Side-chain preferences of a minibinder against dihydrofolate reductase

The starting design is an 81-residue minibinder that lays its first and third helices against dihydrofolate reductase from Secundilactobacillus. All structures and changes in binding described here are computed from predicted interfaces, not measured.

Target sequence: MIFIWAEDQSHGIGYQGRLPWHLPADMAFFKKTTTGHTLLSGARTFQSYGGRPLPHRKNLVLTSQNADQFPGDVVVLPTVEAVLTYERQHPEETLYVSGGAQVFASLMPYVQTLLKTRVDGRYKVDTYMPPIDYSAFKKVSSDTVAVDEHNPVALTFERYERQD

Starting design: MTFNDVADELEEKFDAAEKIGDLEEAKKIFDDQFEKFKAVLKKELAEADGGADAKKITKKFLLYKNYMQFVFMEFEGDIAQ

Co-folded model of the target and the binder:
Amino acid sequence: MIFIWAEDQSHGIGYQGRLPWHLPADMAFFKKTTTGHTLLSGARTFQSYGGRPLPHRKNLVLTSQNADQFPGDVVVLPTVEAVLTYERQHPEETLYVSGGAQVFASLMPYVQTLLKTRVDGRYKVDTYMPPIDYSAFKKVSSDTVAVDEHNPVALTFERYERQD
Amino acid sequence: MTFNDVADELEEKFDAAEKIGDLEEAKKIFDDQFEKFKAVLKKELAEADGGADAKKITKKFLLYKNYMQFVFMEFEGDIAQ
């Protein structure tokens, strides 16, 4: 599975159930990366999308909430074990995990790839990315998008692969 | 027309407009759909049965507003090359 997220200089990822920033280049990367694939989130992160499946990708929610609380075209997975079983049963699917913090923390032992966007700023946040032991990973690419008319802060897209 | 119908129409318009690459057109699509979305809210609130029902309608509106904004930001980023 692959973690995909954006964080500021304080490792902040959210504020009051929303992204703290408006950054079209990060949203384009997210759309391009996850479209045609499988996207897993927790219930709060799914609500931050508006409680409706994002188009053109398979939507999974990791939650202990009853499945009838979610749209019928969302696959509700009640446990981490159910997520691992799903991944094993669908080897042709690429599984992206988009958060939130508790979902990242619970799946951290199993993640193989990190897609981190570094937002070059400090925002008001109330939610943080859980600590990552980067000694278990190798940075395999880094790409910086400079400030422009549409992106008021620099973004760095980093890819990490878990090492044996 | 429901909140969900307005959201479905937004998705269809963005899918059809994907090849346009014009930010002003994307913004126009969003603004037009948001006006429809506000009209749905106004209608449902006028038909609301008490304050608790009105609160549920407002919460639903805010969720769909978040959805439309998220999908717009993805589309906006997609056409900014």
């Amino acid at each position: 599975m692959i973690f995909i997220w954006a964080e500021d200089q304080s490792h902040g990822i959210g504020y009051q159930g929303r992204l703290p920033w408006h950054l079209p280049a990060d949203m384009a990367f997210f759309k391009k990366t996850t479209t045609g694939h499988t996207l897993l989130s927790g219930a709060r992160t799914f609500q931050s999308y508006g409680g409706r499946p994002l188009p053109h990708r398979k939507n999974l929610v990791l939650t202990s909430q009853n499945a009838d609380q979610f749209p019928g075209d969302v696959v509700v997975l009640p446990t981490v074990e159910a997520v691992l079983t799903y991944e094993r049963q669908h080897p042709e699917e690429t599984l992206y995990v988009s958060g939130g913090a508790q979902v990242f923390a619970s799946l951290m032992p199993y993640v193989q790839t990190l897609l981190k966007t570094r937002v070059d700023g400090r925002y008001k946040v109330d939610t943080y990315m859980p600590p990552i032991d980067y000694s278990a990973f190798k940075k395999v690419s880094s790409d910086t998008v400079a400030v422009d008319e549409h992106n008021p802060v620099a973004l760095t897209f980093e890819r990490y692969e878990r090492q044996d | 027309m429901t909140f969900n119908d307005v959201a479905d129409e937004l998705e269809e318009k963005f899918d059809a407009a994907e090849k346009i690459g014009d930010l002003e057109e994307a913004k126009k699509i969003f603004d037009d759909q948001f006006e429809k979305f506000k009209a749905v809210l106004k209608k449902e609130l006028a038909e609301a049965d008490g304050g608790a029902d009105a609160k549920k309608i407002t919460k639903k509106f805010l969720l769909y507003k978040n959805y439309m904004q998220f999908v717009f930001m993805e589309f906006e980023g997609d056409i900014a090359q």

On helix 1, binder residues N4, A7, D8 and E11 surround the target's loop residue R52, and D15 reaches target H56. On helix 3, binder F70 sits among hydrophobic side chains, E74 pairs with target R57, and N66 and Q69 meet target R18. Each variant is made from, and compared with, the best design so far, called the baseline.

The first variant combines D15H and L63M, replacing an aspartate hydrogen-bonded to target H56 and a leucine resting against target G50. Its predicted grip is loosened. H15 only grazes H56 while M63 keeps the glycine contact, which suggests the lost bond is responsible, though the pair cannot establish this.

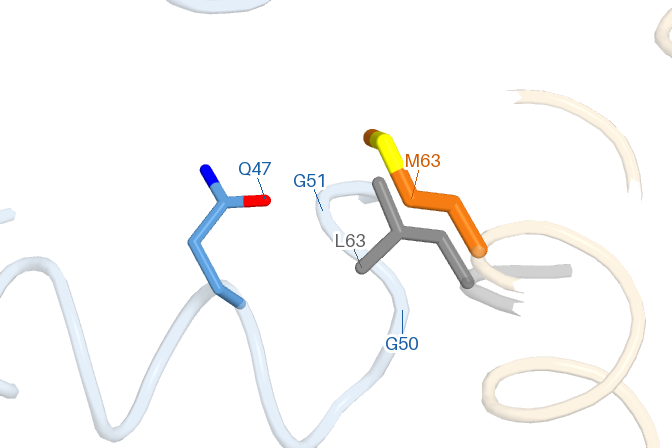
L63M beside target Q47, G50 and G51, with the old side chain gray, the new one orange and target residues blue. These views use one predicted model apiece and draw its polar contacts as dashes; only those that persist from model to model count as bonds in the text.

G77I replaces a helix 3 glycine that lies just within reach of target P24 and A28. The prediction places it far below the baseline. No reliable bound arrangement emerges; possibly there is too little room for a branched side chain.

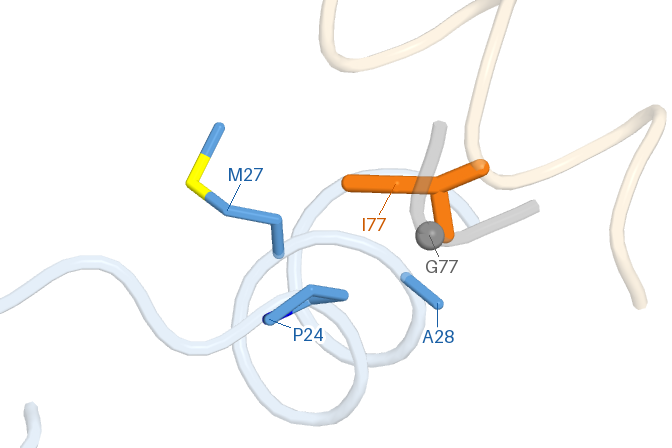
G77I with target P24, M27 and A28.

Under D15Q, which exchanges the partner of target H56 for a longer, neutral amide, the interface is expected to weaken. Q15 finds no lasting contact, so the charge or the length of aspartate may matter.

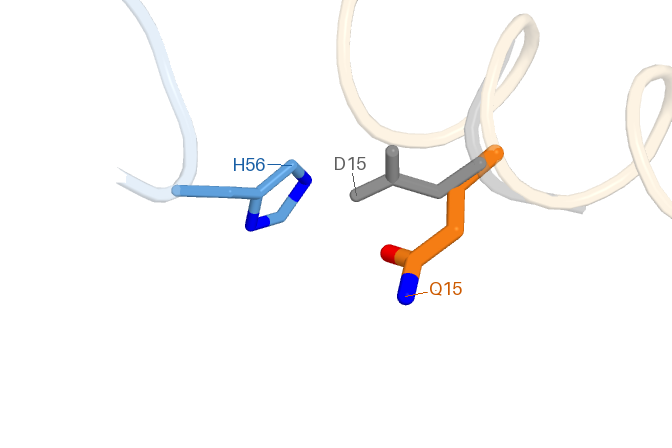
D15Q with target H56.

D15S puts a small hydroxyl side chain in place of the same hydrogen-bonding aspartate. The modelled grip slackens. Serine scarcely reaches target H56 and is probably too short to keep the bond.

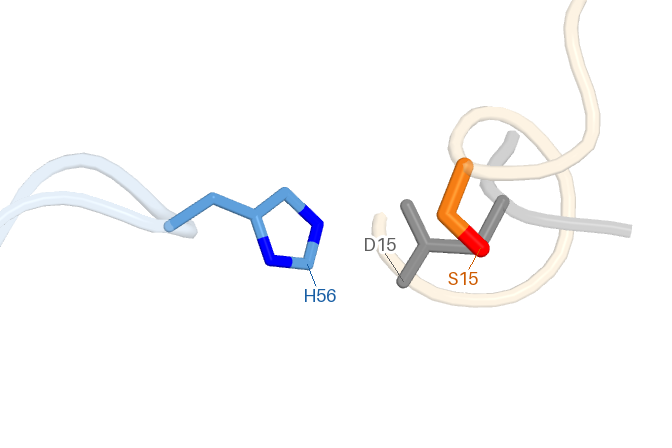
D15S with target H56.

F70Y alters the ring lodged among target M27, F30, Y49 and L54, and comes with G77N at the glycine near target P24. Together they rank below the baseline. Y70 loses F30, although N77 now meets P24 and binder Q81 reaches target A25. A hydroxyl in a hydrophobic pocket or crowding at position 77 could each be the cause.

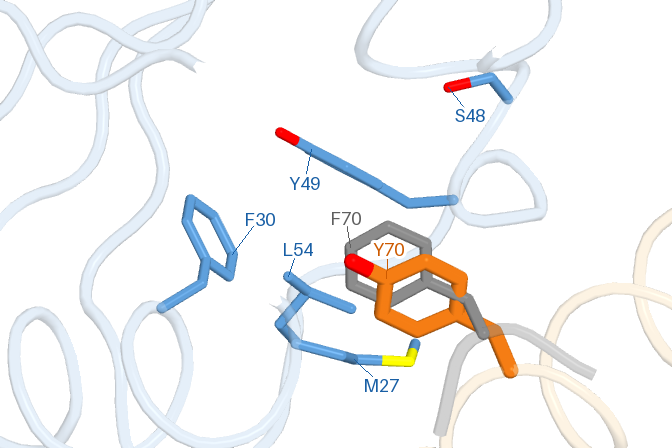
F70Y with target M27, F30, S48, Y49 and L54.

With Y67A, which removes a ring lying against target R52, the computed interface becomes weaker. A67 touches target G50 instead, and binder L63 and Y64 pick up target Q47 and R52, respectively. These contacts apparently cannot replace a broad aromatic face against the arginine.

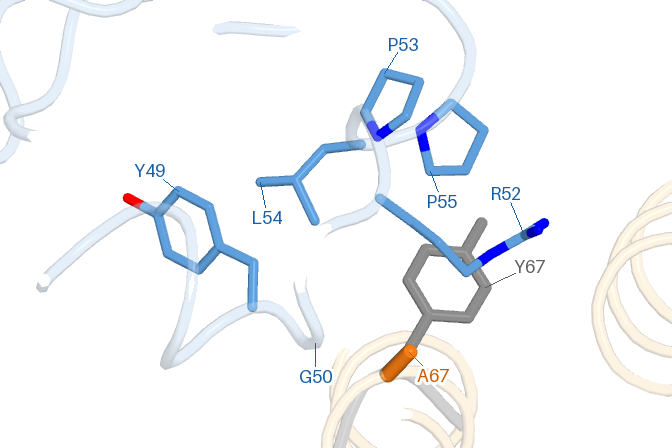
Y67A with target G50, R52, P55 and their neighbours.

F70I changes the phenylalanine in the hydrophobic pocket on its own. The predicted hold is loosened. I70 retains only target Y49, and a new contact between binder M73 and target P24 does not compensate. The pocket seems to need the reach of a ring as well as hydrophobicity.

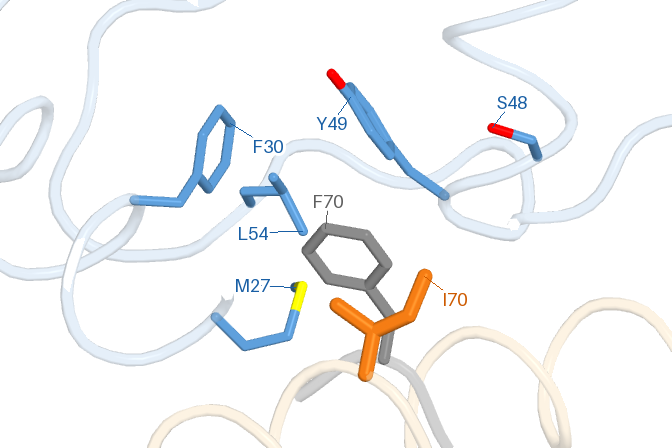
F70I with target M27, F30, S48, Y49 and L54.

D8L replaces an aspartate that forms a salt bridge with target R52. The calculation puts it behind the baseline. L8 makes no stable contact, and although binder Y64 gains a hydrogen bond to R52, A7 loses its contact and E11 its salt bridge. D8 may therefore hold the arginine in position for its neighbours.

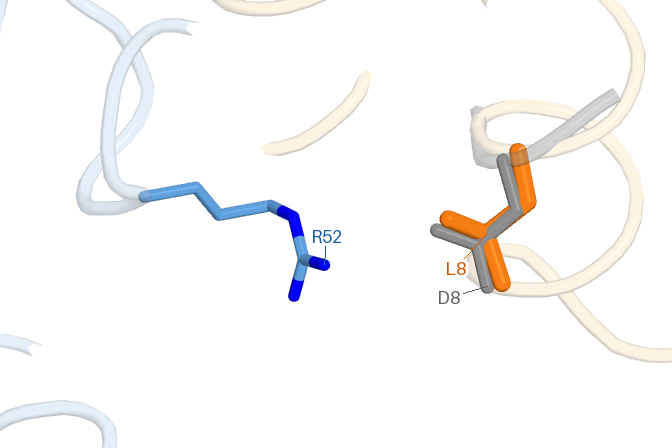
D8L with target R52.

Under N66R, at an asparagine hydrogen-bonded to target R18, the interface is predicted to strengthen, and this variant replaces the starting design as the baseline. R66 donates a hydrogen bond to the backbone of target Q47. Reaching that backbone presumably outweighs the cost of bringing a positive charge close to R18.

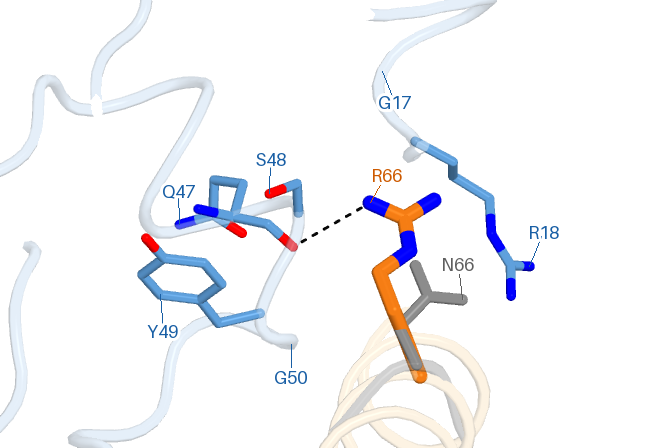
N66R with target R18, Q47, S48 and their neighbours.

The new baseline is altered by N4Y, at an asparagine hydrogen-bonded to target R52. Its computed grip is loosened. The tyrosine leans against R52 without that bond, suggesting that a polar contact is worth more here than added surface.

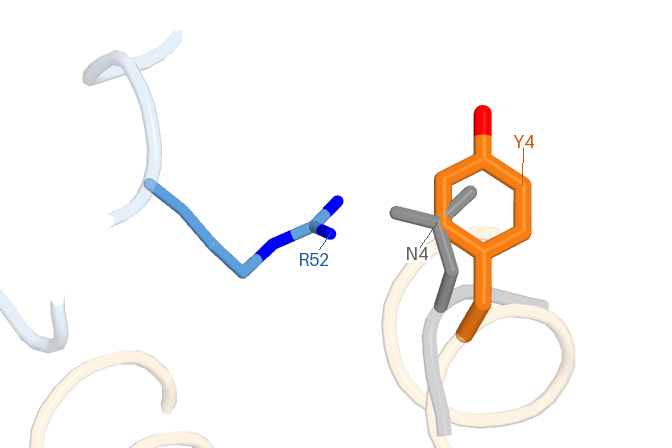
N4Y with target R52.

D15H, now alone, again replaces the aspartate bonded to target H56. Its predicted binding falls below the baseline. Histidine only brushes H56, and taken with glutamine and serine, this points to a preference for the short carboxylate.

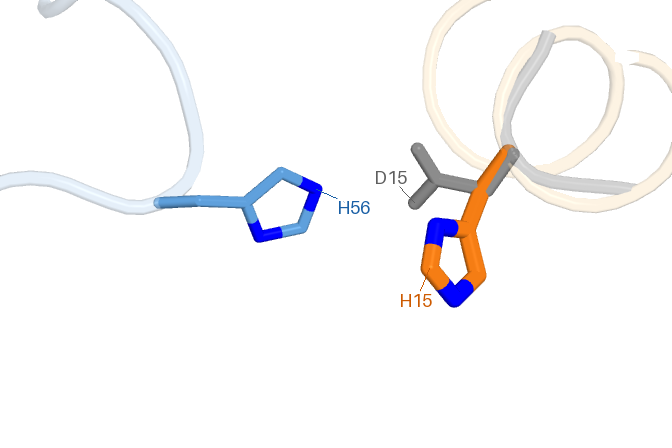
D15H with target H56.

Y64F and F75W change two peripheral rings, the first skimming target G50 and R52 and the second target K31. The modelled interface is about as strong as before, and the baseline stands. F64 and W75 remain only marginally in touch with R52 and K31, which probably explains the indifference.

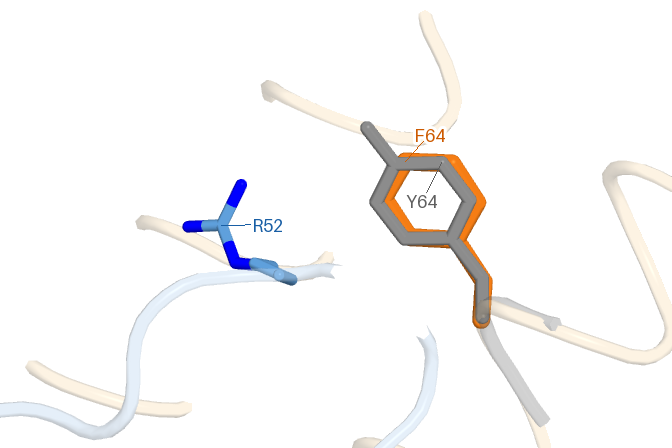
Y64F with target R52.

L63V and A80R replace a leucine against target G50 and an alanine against target H150. The expected grip is weakened. Yet V63 keeps its contact, R80 adds a hydrogen bond to H150, and binder Y67 gains G50. The contacts do not explain this result, and neither mutation can be singled out.

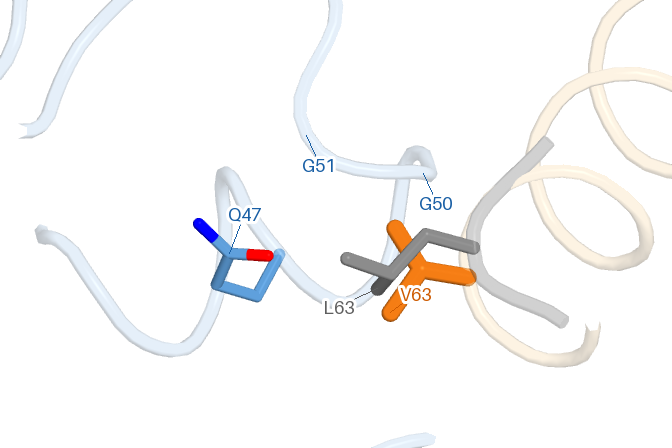
L63V with target Q47, G50 and G51.

D78N neutralises an aspartate salt-bridged to target K31. The prediction places it roughly level with the baseline, which is retained. N78 loses the bridge and merely grazes target A28, so this ion pair seems to contribute little.

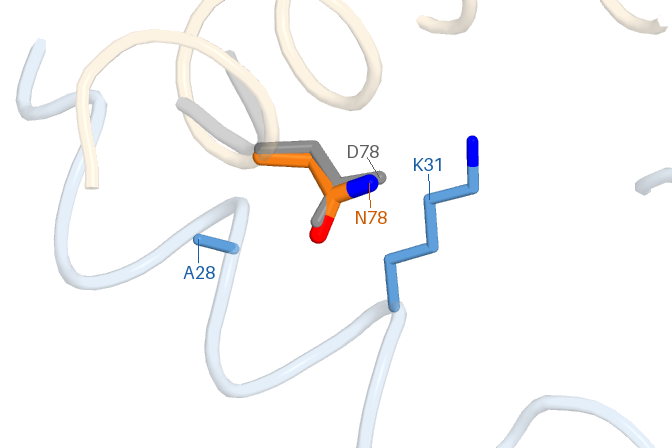
D78N with target A28 and K31.

Under Y67F, which takes the hydroxyl from a ring now lying against target R52 and P55, the predicted interface is essentially unchanged, and the mutation is not kept. F67 preserves both contacts. Set beside Y67A, this suggests that the ring does the work.

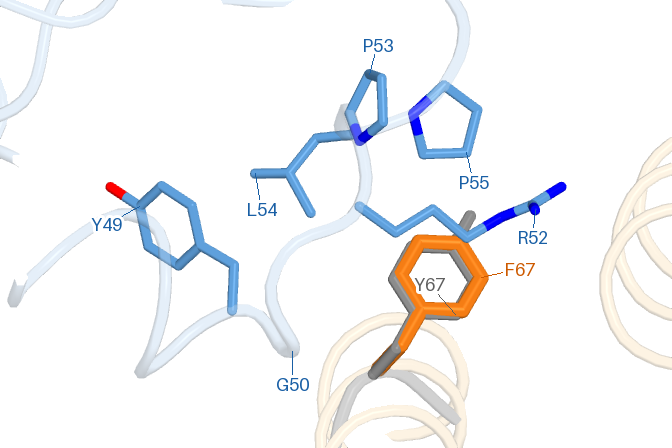
Y67F with target R52, P55 and their neighbours.

E74Y replaces a glutamate that touches target M27 and K31 and forms a salt bridge with target R57. The modelled hold is loosened. Y74 adds contact with target F30 and hydrogen-bonds to R57, but the charge pairing is gone and binder F70 loses F30. Either loss may outweigh the extra surface.

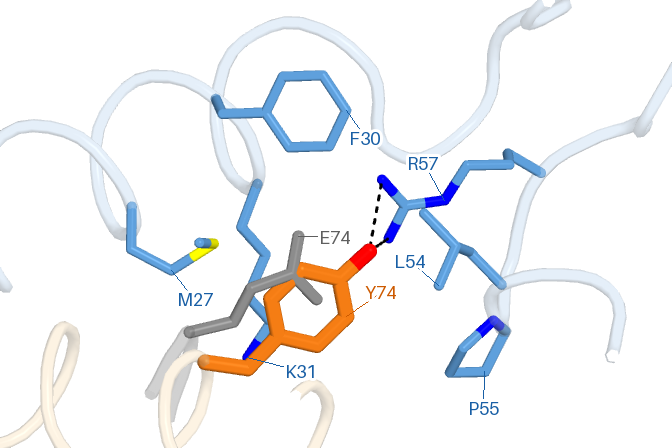
E74Y with target M27, F30, K31 and R57.

A80L enlarges the alanine that meets target H150 at the end of helix 3. The calculation ranks it above the baseline, and it is carried forward with N66R. L80 spans target H150 and P24, probably burying more nonpolar surface against their rings.

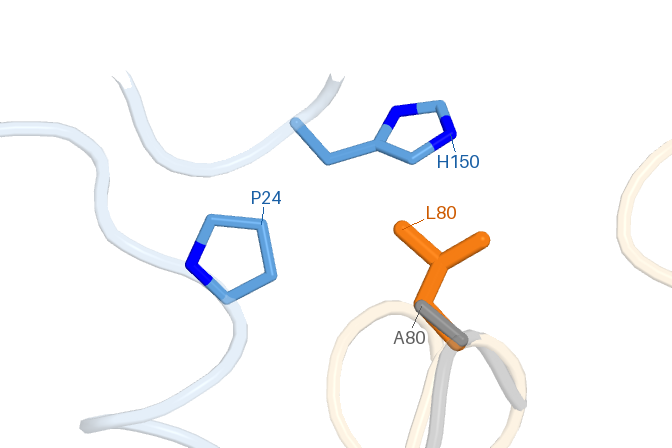
A80L with target P24 and H150.

Q69E and F75V change a glutamine by now only lightly touching target R18 and a phenylalanine at the fringe of target K31. The interface is expected to become stronger, and both are kept. E69 forms a salt bridge with R18 and binder R66 settles against the same arginine, while V75 stays marginal and binder D78 loses its bridge to K31. The new acid plausibly offsets the neighbouring positive charges, but its effect is not isolated from that of F75V.

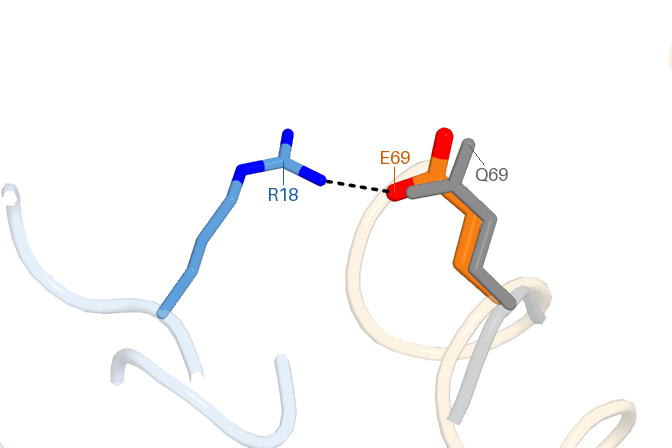
Q69E with target R18.

The best design overall carries N66R, Q69E, F75V and A80L. It ranks far above the start in predicted binding, and its interface is modelled with confidence.

Final design: MTFNDVADELEEKFDAAEKIGDLEEAKKIFDDQFEKFKAVLKKELAEADGGADAKKITKKFLLYKRYMEFVFMEVEGDILQ

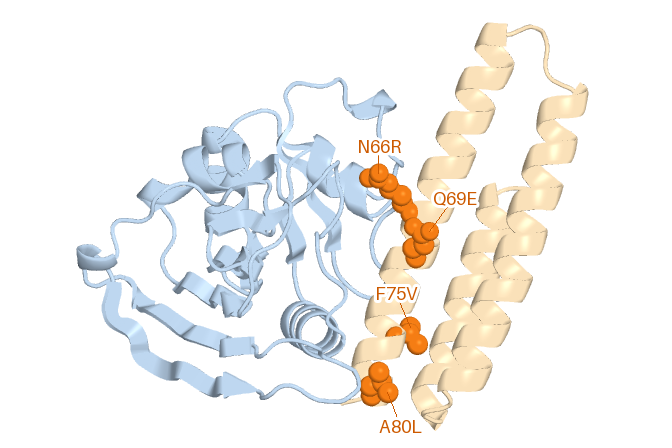
The final complex, with the target pale blue, the binder pale orange and the side chains that differ from the start as orange spheres.

Against this target, the predictions favor an aromatic centre bordered by well-placed polar groups. The centre is a phenylalanine at binder position 70, among target M27, F30, Y49 and L54, and a tyrosine or phenylalanine at 67, against target R52 and P55. Around it, they favor keeping binder N4 and D8 for target R52, D15 for target H56 and E74 for target R57. They also favor arginine at 66, probably with glutamate at 69 beside target R18, and leucine at 80 against target P24 and H150. Binder positions 64, 75 and 78 appear tolerant of the changes tried. The changes to avoid are removing either central ring, trading the polar anchors for hydrophobic bulk, and placing a large branched residue at binder G77.